# Side-chain changes in a nanobody designed against creatinine amidohydrolase

Target, creatinine amidohydrolase from Actinomycetes: MPTDLASATSPGLPAGATVLVPVGSIEQHGPHLPLDTDTVIATAVATEAARLLALRDHDVVVAPALAYGSSGEHQDFAGTSSIGTDVLHQVVVELTRSMRTWAARVVLVNAHGGNLTALRGAVRQLTDEGHDVAWVACATEDVDLHAGRTETSLMLHLAPWHVRLDRAEPGNTGTLAELLPAMIAGGVKAVSPNGVLGDPTGASAEEGAVVLASMVGDVVAAVDRSA

Starting nanobody, numbered sequentially rather than by an antibody scheme: QVQLVESGGGLVQAGGSLRLSCAASGLTFDDYLNGWFRQAPGKEREFVAAILWSGTAYYADSVKGRFTISRDNSKNTQYLQMNSLKPEDTAVYYCAAFGISEFRYKKNFGYWGQGTQVTVSS

Here is the predicted structure of the unmutated complex.
Amino acid sequence: MPTDLASATSPGLPAGATVLVPVGSIEQHGPHLPLDTDTVIATAVATEAARLLALRDHDVVVAPALAYGSSGEHQDFAGTSSIGTDVLHQVVVELTRSMRTWAARVVLVNAHGGNLTALRGAVRQLTDEGHDVAWVACATEDVDLHAGRTETSLMLHLAPWHVRLDRAEPGNTGTLAELLPAMIAGGVKAVSPNGVLGDPTGASAEEGAVVLASMVGDVVAAVDRSA
Amino acid sequence: QVQLVESGGGLVQAGGSLRLSCAASGLTFDDYLNGWFRQAPGKEREFVAAILWSGTAYYADSVKGRFTISRDNSKNTQYLQMNSLKPEDTAVYYCAAFGISEFRYKKNFGYWGQGTQVTVSS
């Protein structure tokens, strides 16, 4: 049984723990998915990975998520709440330094592509300082880029109460290659008025469970390889 | 602190080639999206090419098939190989390093070089 950091008492923590830190965002996810979709996914992936790692005799602890990330490409949509890359970088550095005074290792479990610059920079800095730290992606295959079938399926599995399927509509189904120049110039709204990059049609909780298991397996494998 | 320095610009005849280089100090290119933009006199700055962390490259339609972006992480340098140059490619070329999430609310998103002039004569 993995320890939930927020609800643990200080003496109740395992010595030399590996801490999994979910990293998400508060950002638009089209008309049908909640603003915290990435945070829900990262938390679910980290929690299930910790459960499996505990079965393999790892001492693992799941931290509260970093719920605000770097989301400026979505800034033209109401609700998007970005702390930017520089601030996220510093948050990760200081949080990890603090955890490392008692934890053996910190692994950041990231569900949002906009966080990558901050995570790569922060982990490089921390590794250069001698910390055992890594980040792992909740990888999505080449189905769609944002708020499409894969994320909708995950949320139907994880938090069906918060999915507004009656509002789901296709967005821009172009490839990243086709969309990137316009997105660099004008963000997501420049290429998708409804904020969706993909098509949620055919999403299901059953598909969500399969995708979740795959993401969890990748995190478990990444932690085992480093252990 | 952060400094991006372009080199390799100049005068070339139509049909010719140039290779632009951009060396970075104060940041690591591998942490950012890397790209090239250009600005002709009296026109707005326009996208030319970008390269992702994965090494996947993207190009404006006007340069696709003629220009190639690449990166050498060991030298912290990105390159733009420009072949089959046309007079309409004449512009100041800027290298950039940026995070996708910094658009829209920052005065100057990302880091930019000072620019290098490319002039293509007929």

All structures here are modelled, so every effect on binding is a prediction, not a measurement.

## Mutant 1: p.Glu102Lys and p.Tyr105Asn

In the nanobody's CDR3, Glu102 hydrogen-bonds to target Thr85 near Asp86, while Tyr105 rests against target Gly72 and Gln75 and hydrogen-bonds to Ser82. The changes yield a binder predicted to grip far less firmly than the parent, here the starting design. No reliable pose emerges, so neither change can be singled out, and both are dropped.

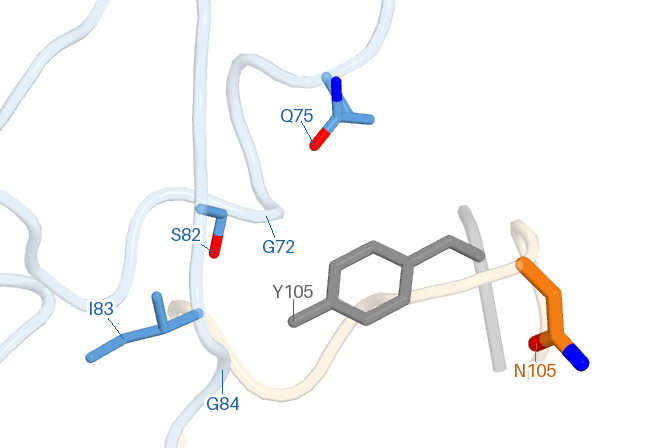
p.Tyr105Asn near target Gly72, Gln75 and Ser82, with the old side chain gray, the new one orange and target residues blue. Here and below, any dashes link polar atoms that lie close in one sampled model; the text goes by what most predictions agree on, which may be fewer bonds.

## Mutant 2: p.Asp30Trp and p.Gly99Tyr

Asp30 in CDR1 forms a salt bridge and a backbone hydrogen bond with target Arg120; Gly99 in CDR3 only grazes target Thr117. In the modelling, the pair appears to compromise binding, and the parent stays. The pose is uncertain, but lost charge pairing or crowding by the large rings could be responsible.

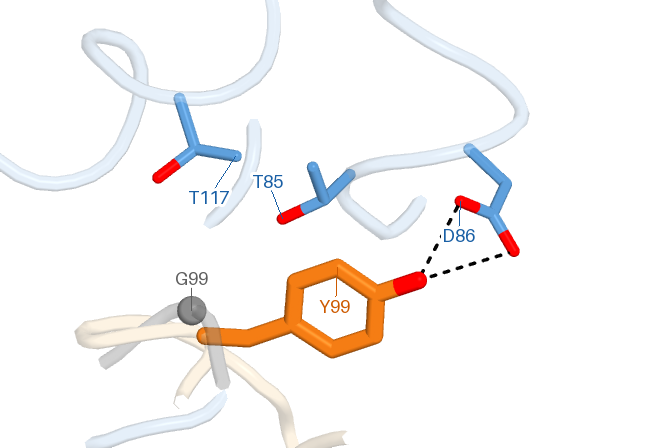
p.Gly99Tyr near target Thr85, Asp86 and Thr117.

## Mutant 3: p.Asp31Arg and p.Tyr32Trp

In CDR1, Asp31 lies against target Arg120 and Gly121, pairs with Arg124 and makes a backbone hydrogen bond to Thr117, which Tyr32 also touches. The predicted advantage goes to the parent by a wide margin. The mutant has no dependable pose, though an arginine facing the target's arginines would plausibly be repelled.

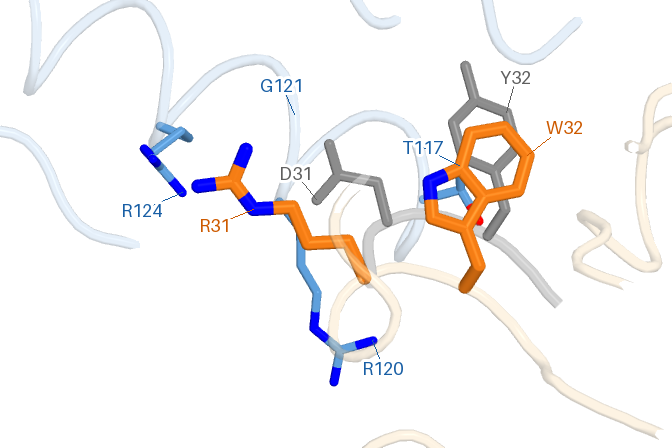
p.Asp31Arg and p.Tyr32Trp near target Thr117, Arg120 and Arg124.

## Mutant 4: p.Trp53Phe and p.Gly99Ser

Trp53 in CDR2 leans on target Leu116 and Arg120, and Gly99 has little contact with target Thr117. These changes are expected to make the binder superior to the parent, and both are carried forward. Phe53 keeps the old contacts and reaches Thr117, while Ser99 packs against Thr117 and hydrogen-bonds to target Thr85. A compact ring may fit better, or the small hydroxyl group may supply a missing bond; the two are not tested separately.

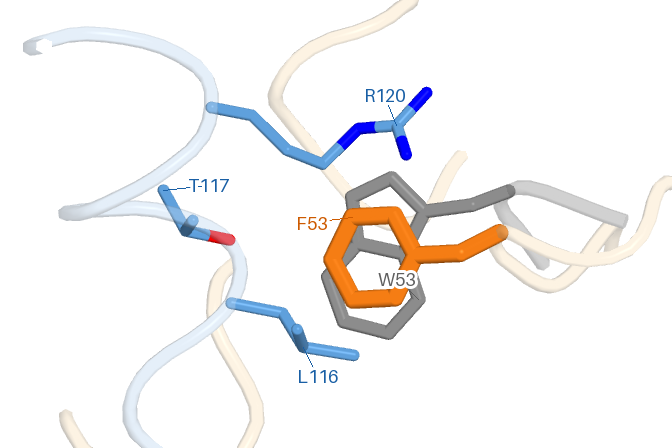
p.Trp53Phe beside target Leu116, Thr117 and Arg120.

## Mutant 5: p.Thr28Trp and p.Phe53Asp

Thr28 in CDR1 touches target Arg124, and Phe53 covers target Leu116, Thr117 and Arg120. The resulting binder is computed to hold the target less firmly than the parent, which is retained. Trp28 still meets Arg124. Asp53 forms a salt bridge with Arg120 but leaves Leu116 and Thr117, and the binder's Asp30 loses its bonds to Arg120. The new charge pair may merely replace an existing one at the cost of packing.

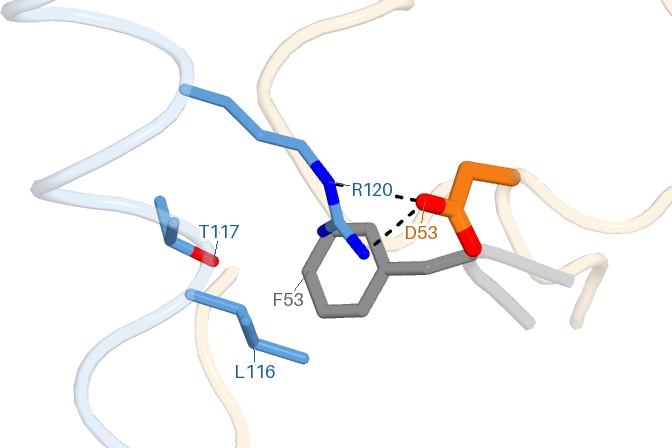
p.Phe53Asp beside target Leu116, Thr117 and Arg120.

## Mutant 6: p.Phe53Leu and p.Phe98Tyr

Phe53 spans target Leu116, Thr117 and Arg120, while Phe98 in CDR3 sits against target Ile184. Modelled binding appears severely compromised, and neither change is kept. Leu53 reaches only Leu116, and Tyr98 stays on Ile184. Leucine may cover too little of the helix, or the added hydroxyl may suit a nonpolar contact poorly.

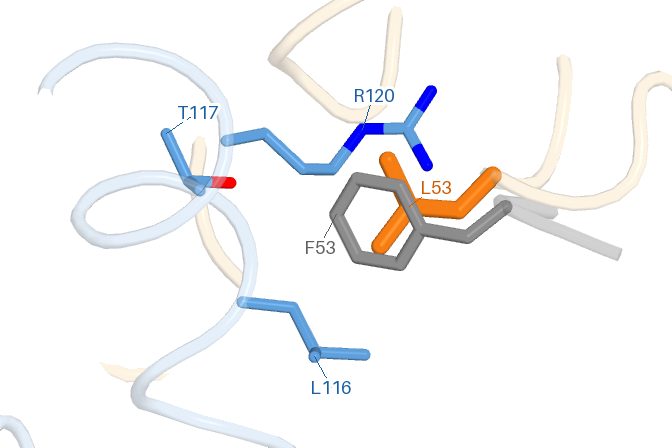
p.Phe53Leu beside target Leu116, Thr117 and Arg120.

## Mutant 7: p.Ser54Asp and p.Phe103Leu

Ser54 in CDR2 has no lasting contact with the target, whereas Phe103 in CDR3 touches target Met183 and Ile184. Predicted binding is roughly a tie, so the parent stands. Asp54 likewise makes no stable contact, and Leu103 keeps only Ile184. That remaining hydrophobic contact may be sufficient.

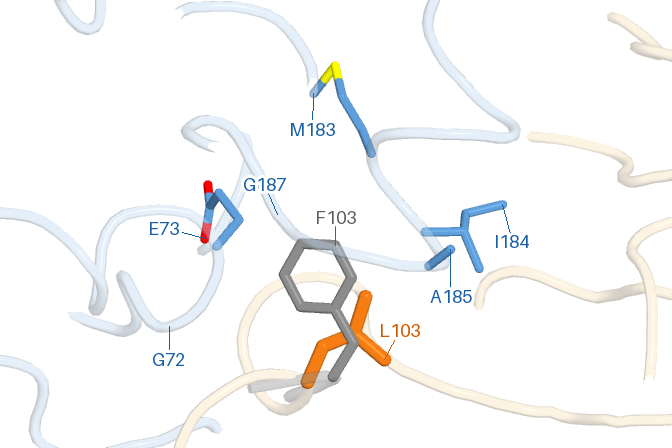
p.Phe103Leu near target Met183 and Ile184.

## Mutant 8: p.Ser101Gly

Ser101 in CDR3 fits against target Ser70, Ser71 and Gly114, hydrogen-bonding to Ser70, Thr85 and the backbones of Gly72 and Gly114. The change is predicted to make the binder superior to the parent and is adopted. Gly101 keeps the backbone bond to Gly72 but gives up the side-chain bonds. Elsewhere, the binder's Ile100, Phe103 and Tyr111 gain contacts with target Gly114, Leu180 and Asp86, respectively. Glycine probably lets the loop settle more comfortably, outweighing the lost bonds.

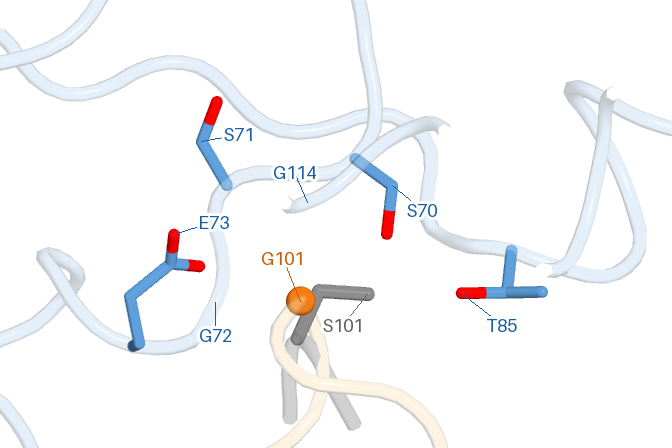
p.Ser101Gly among target Ser70, Gly72, Thr85 and Gly114.

## Mutant 9: p.Ile100Ala and p.Phe103Leu

Ile100 in CDR3 contacts target Glu73 and Gly114; Phe103 contacts target Glu73, Leu180, Met183 and Ile184. This binder is expected to grip about as firmly as the parent, which remains in place. Ala100 only brushes target Gly72 and Glu73, and Leu103 retains just Ile184. New bonds from the binder's Glu102 to target Thr85 and from its Arg104 to target Asp76 may offset the reduced packing.

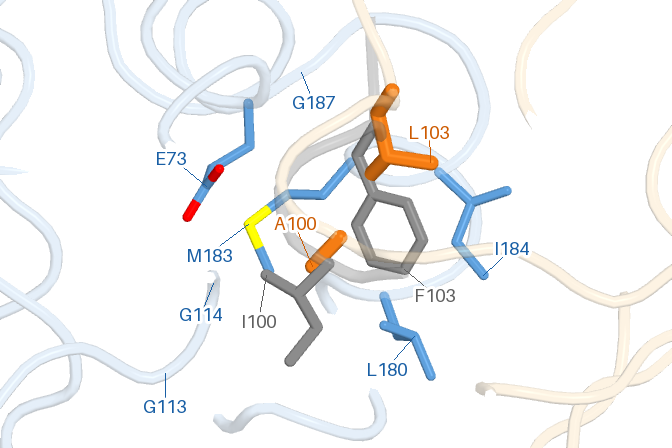
p.Phe103Leu and p.Ile100Ala near target Glu73, Gly114 and Ile184.

## Mutant 10: p.Phe53Val and p.Tyr105Val

Phe53 lies across target Leu116, Thr117 and Arg120. In this parent, Tyr105 hydrogen-bonds to target Asp76 and packs against Asp76 and Gly186. By prediction, the pair appears to weaken binding, and it is discarded. Val53 touches only Arg120, and Val105 meets target Gly72 instead of its former partners. Valine probably lacks the reach of a ring at one or both sites.

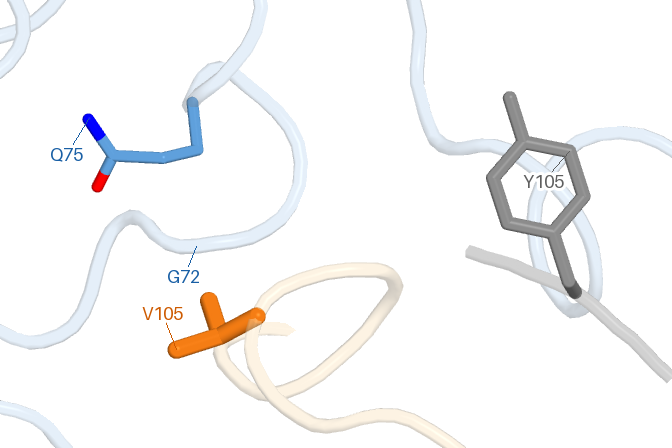
p.Tyr105Val near target Gly72 and Gln75, with the old binder laid onto the new pose.

## Mutant 11: p.Asp31Tyr and p.Tyr111Thr

Asp31 forms a salt bridge with target Arg124 and also contacts Thr117, Arg120 and Gly121; Tyr111 in CDR3 hydrogen-bonds to target Asp86. The computed advantage lies heavily with the parent. Tyr31 touches the same residues but cannot pair charges, the binder's Asp30 also loses its bridge to Arg124, and Thr111 makes no consistent contact. Leaving Arg124 without acidic partners is a likely cost, although the lost Asp86 bond may contribute.

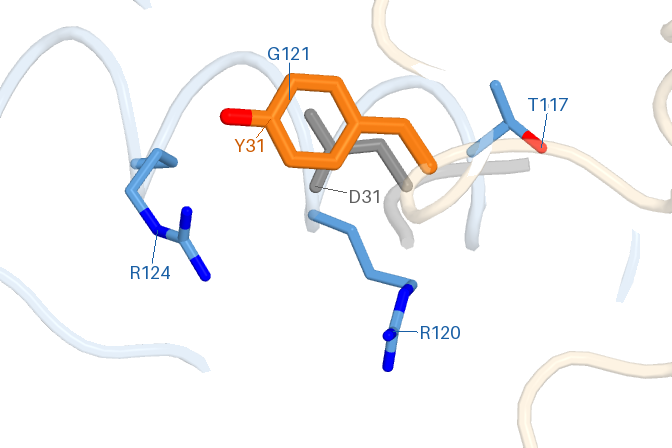
p.Asp31Tyr beside target Thr117, Arg120, Gly121 and Arg124.

## Mutant 12: p.Ile100Ala and p.Arg104Gly

Ile100 packs against target Glu73 and Gly114, and Arg104, also in CDR3, against target Gly72. The changes are expected to make the binder superior to the parent, and both are retained. Ala100 makes only light contact, while Gly104 forms a backbone-to-backbone hydrogen bond with target Ile184 and the binder's Glu102 bonds to target Thr85. Glycine may allow a closer main-chain approach. The tie in mutant 9, which also carries Ala100, points toward Gly104 without isolating its effect.

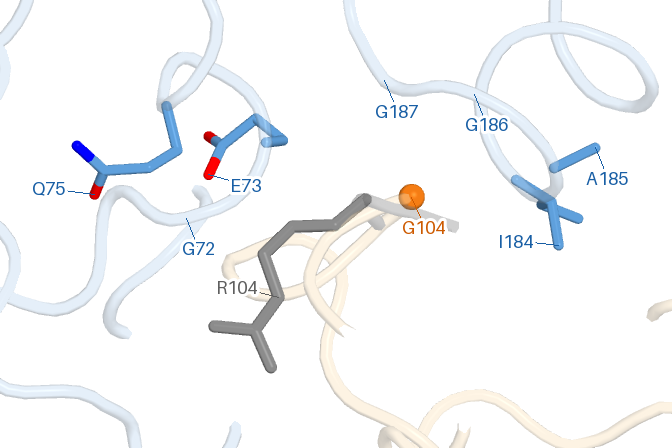
p.Arg104Gly near target Gly72, Ile184 and Ala185.

## Mutant 13: p.Asp30Gly and p.Gly101Asp

Asp30 forms salt bridges with target Arg120 and Arg124, and the Gly101 backbone hydrogen-bonds to target Ser70, Gly72 and Glu73. The mutant is predicted to grip less firmly than the parent and is set aside. Gly30 keeps only a backbone bond to Arg120. Asp101 bonds to target Ser70, Ser71, Gly72 and Ser82, but sits near the like-charged Glu73, and the binder's Glu102 loses its bonds to target Thr85. Lost salt bridges, repulsion or both could account for the decline.

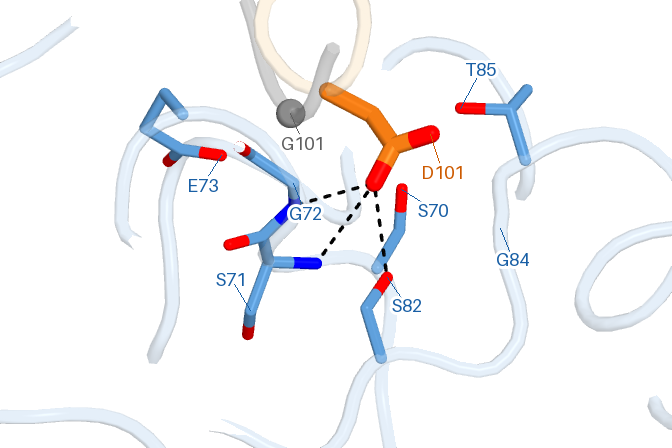
p.Gly101Asp among target Ser70, Gly72, Glu73 and Ser82.

## Mutant 14: p.Gly104Asp

Gly104 hydrogen-bonds through its backbone to that of target Ile184. In the model, the change appears to compromise binding, so glycine stays. Asp104 loses this bond and only skims target Ala185, while the binder's Phe103 and Tyr105 lose contact with target Leu180 and Gly72, respectively. Since Arg104 also lacks the Ile184 bond, a side chain here probably hinders the loop's approach.

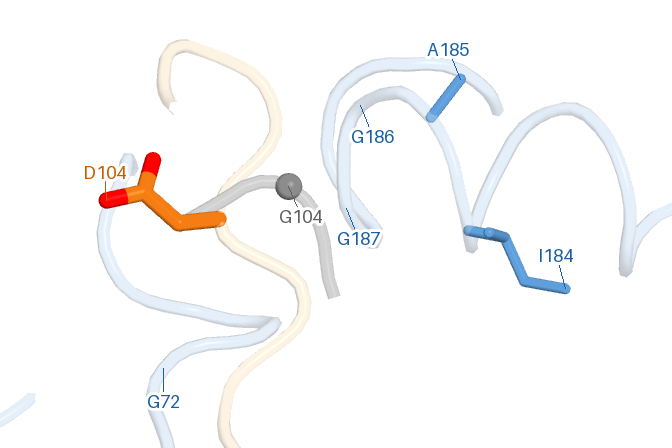
p.Gly104Asp near target Ile184, Ala185 and Gly186.

## The resulting design

Mutant 12 is the best overall, carrying p.Trp53Phe, p.Gly99Ser, p.Ile100Ala, p.Ser101Gly and p.Arg104Gly. It is predicted to bind far better than the starting nanobody, with a confidently modelled interface.

Final sequence: QVQLVESGGGLVQAGGSLRLSCAASGLTFDDYLNGWFRQAPGKEREFVAAILFSGTAYYADSVKGRFTISRDNSKNTQYLQMNSLKPEDTAVYYCAAFSAGEFGYKKNFGYWGQGTQVTVSS

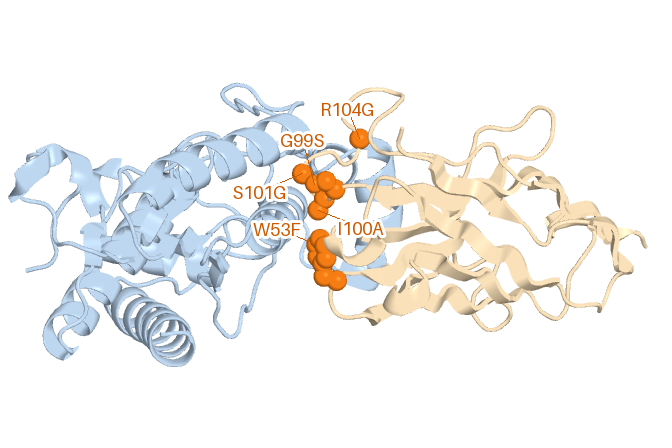
The whole final complex, with the target pale blue, the binder pale orange and side chains that differ from the start shown as orange spheres.

## What the target asks of a binder

Against the target helix bearing Arg120 and Arg124, the predictions favor acidic residues at binder positions 30 and 31, with phenylalanine at 53 covering Leu116 and Arg120. Mutants that remove either acid, or put leucine, valine or aspartate at 53, fare worse, although each carries a second change.

The target's surface from Leu176 to Ile184 is met by hydrophobic and aromatic side chains: the binder's framework residues Phe37 and Phe47, with Tyr58, Phe98, Phe103 and Phe109. Leucine seems tolerated at 103, whereas the other positions are untested or, for 98, changed only in an unfavorable pair.

The clearest predicted preference is for glycine at binder positions 101 and 104, which bond through the backbone to the target's Ser70–Glu73 loop and Ile184, respectively. Alanine suffices at 100. Ser99 and Glu102 supply hydrogen bonds to target Thr85, and Tyr105 rests on target Gly72 and Gln75. The models argue against aspartate at 104 and, less directly, against aspartate at 101, a large ring at 99, a shorter side chain at 105 and positive charge facing the target's arginines.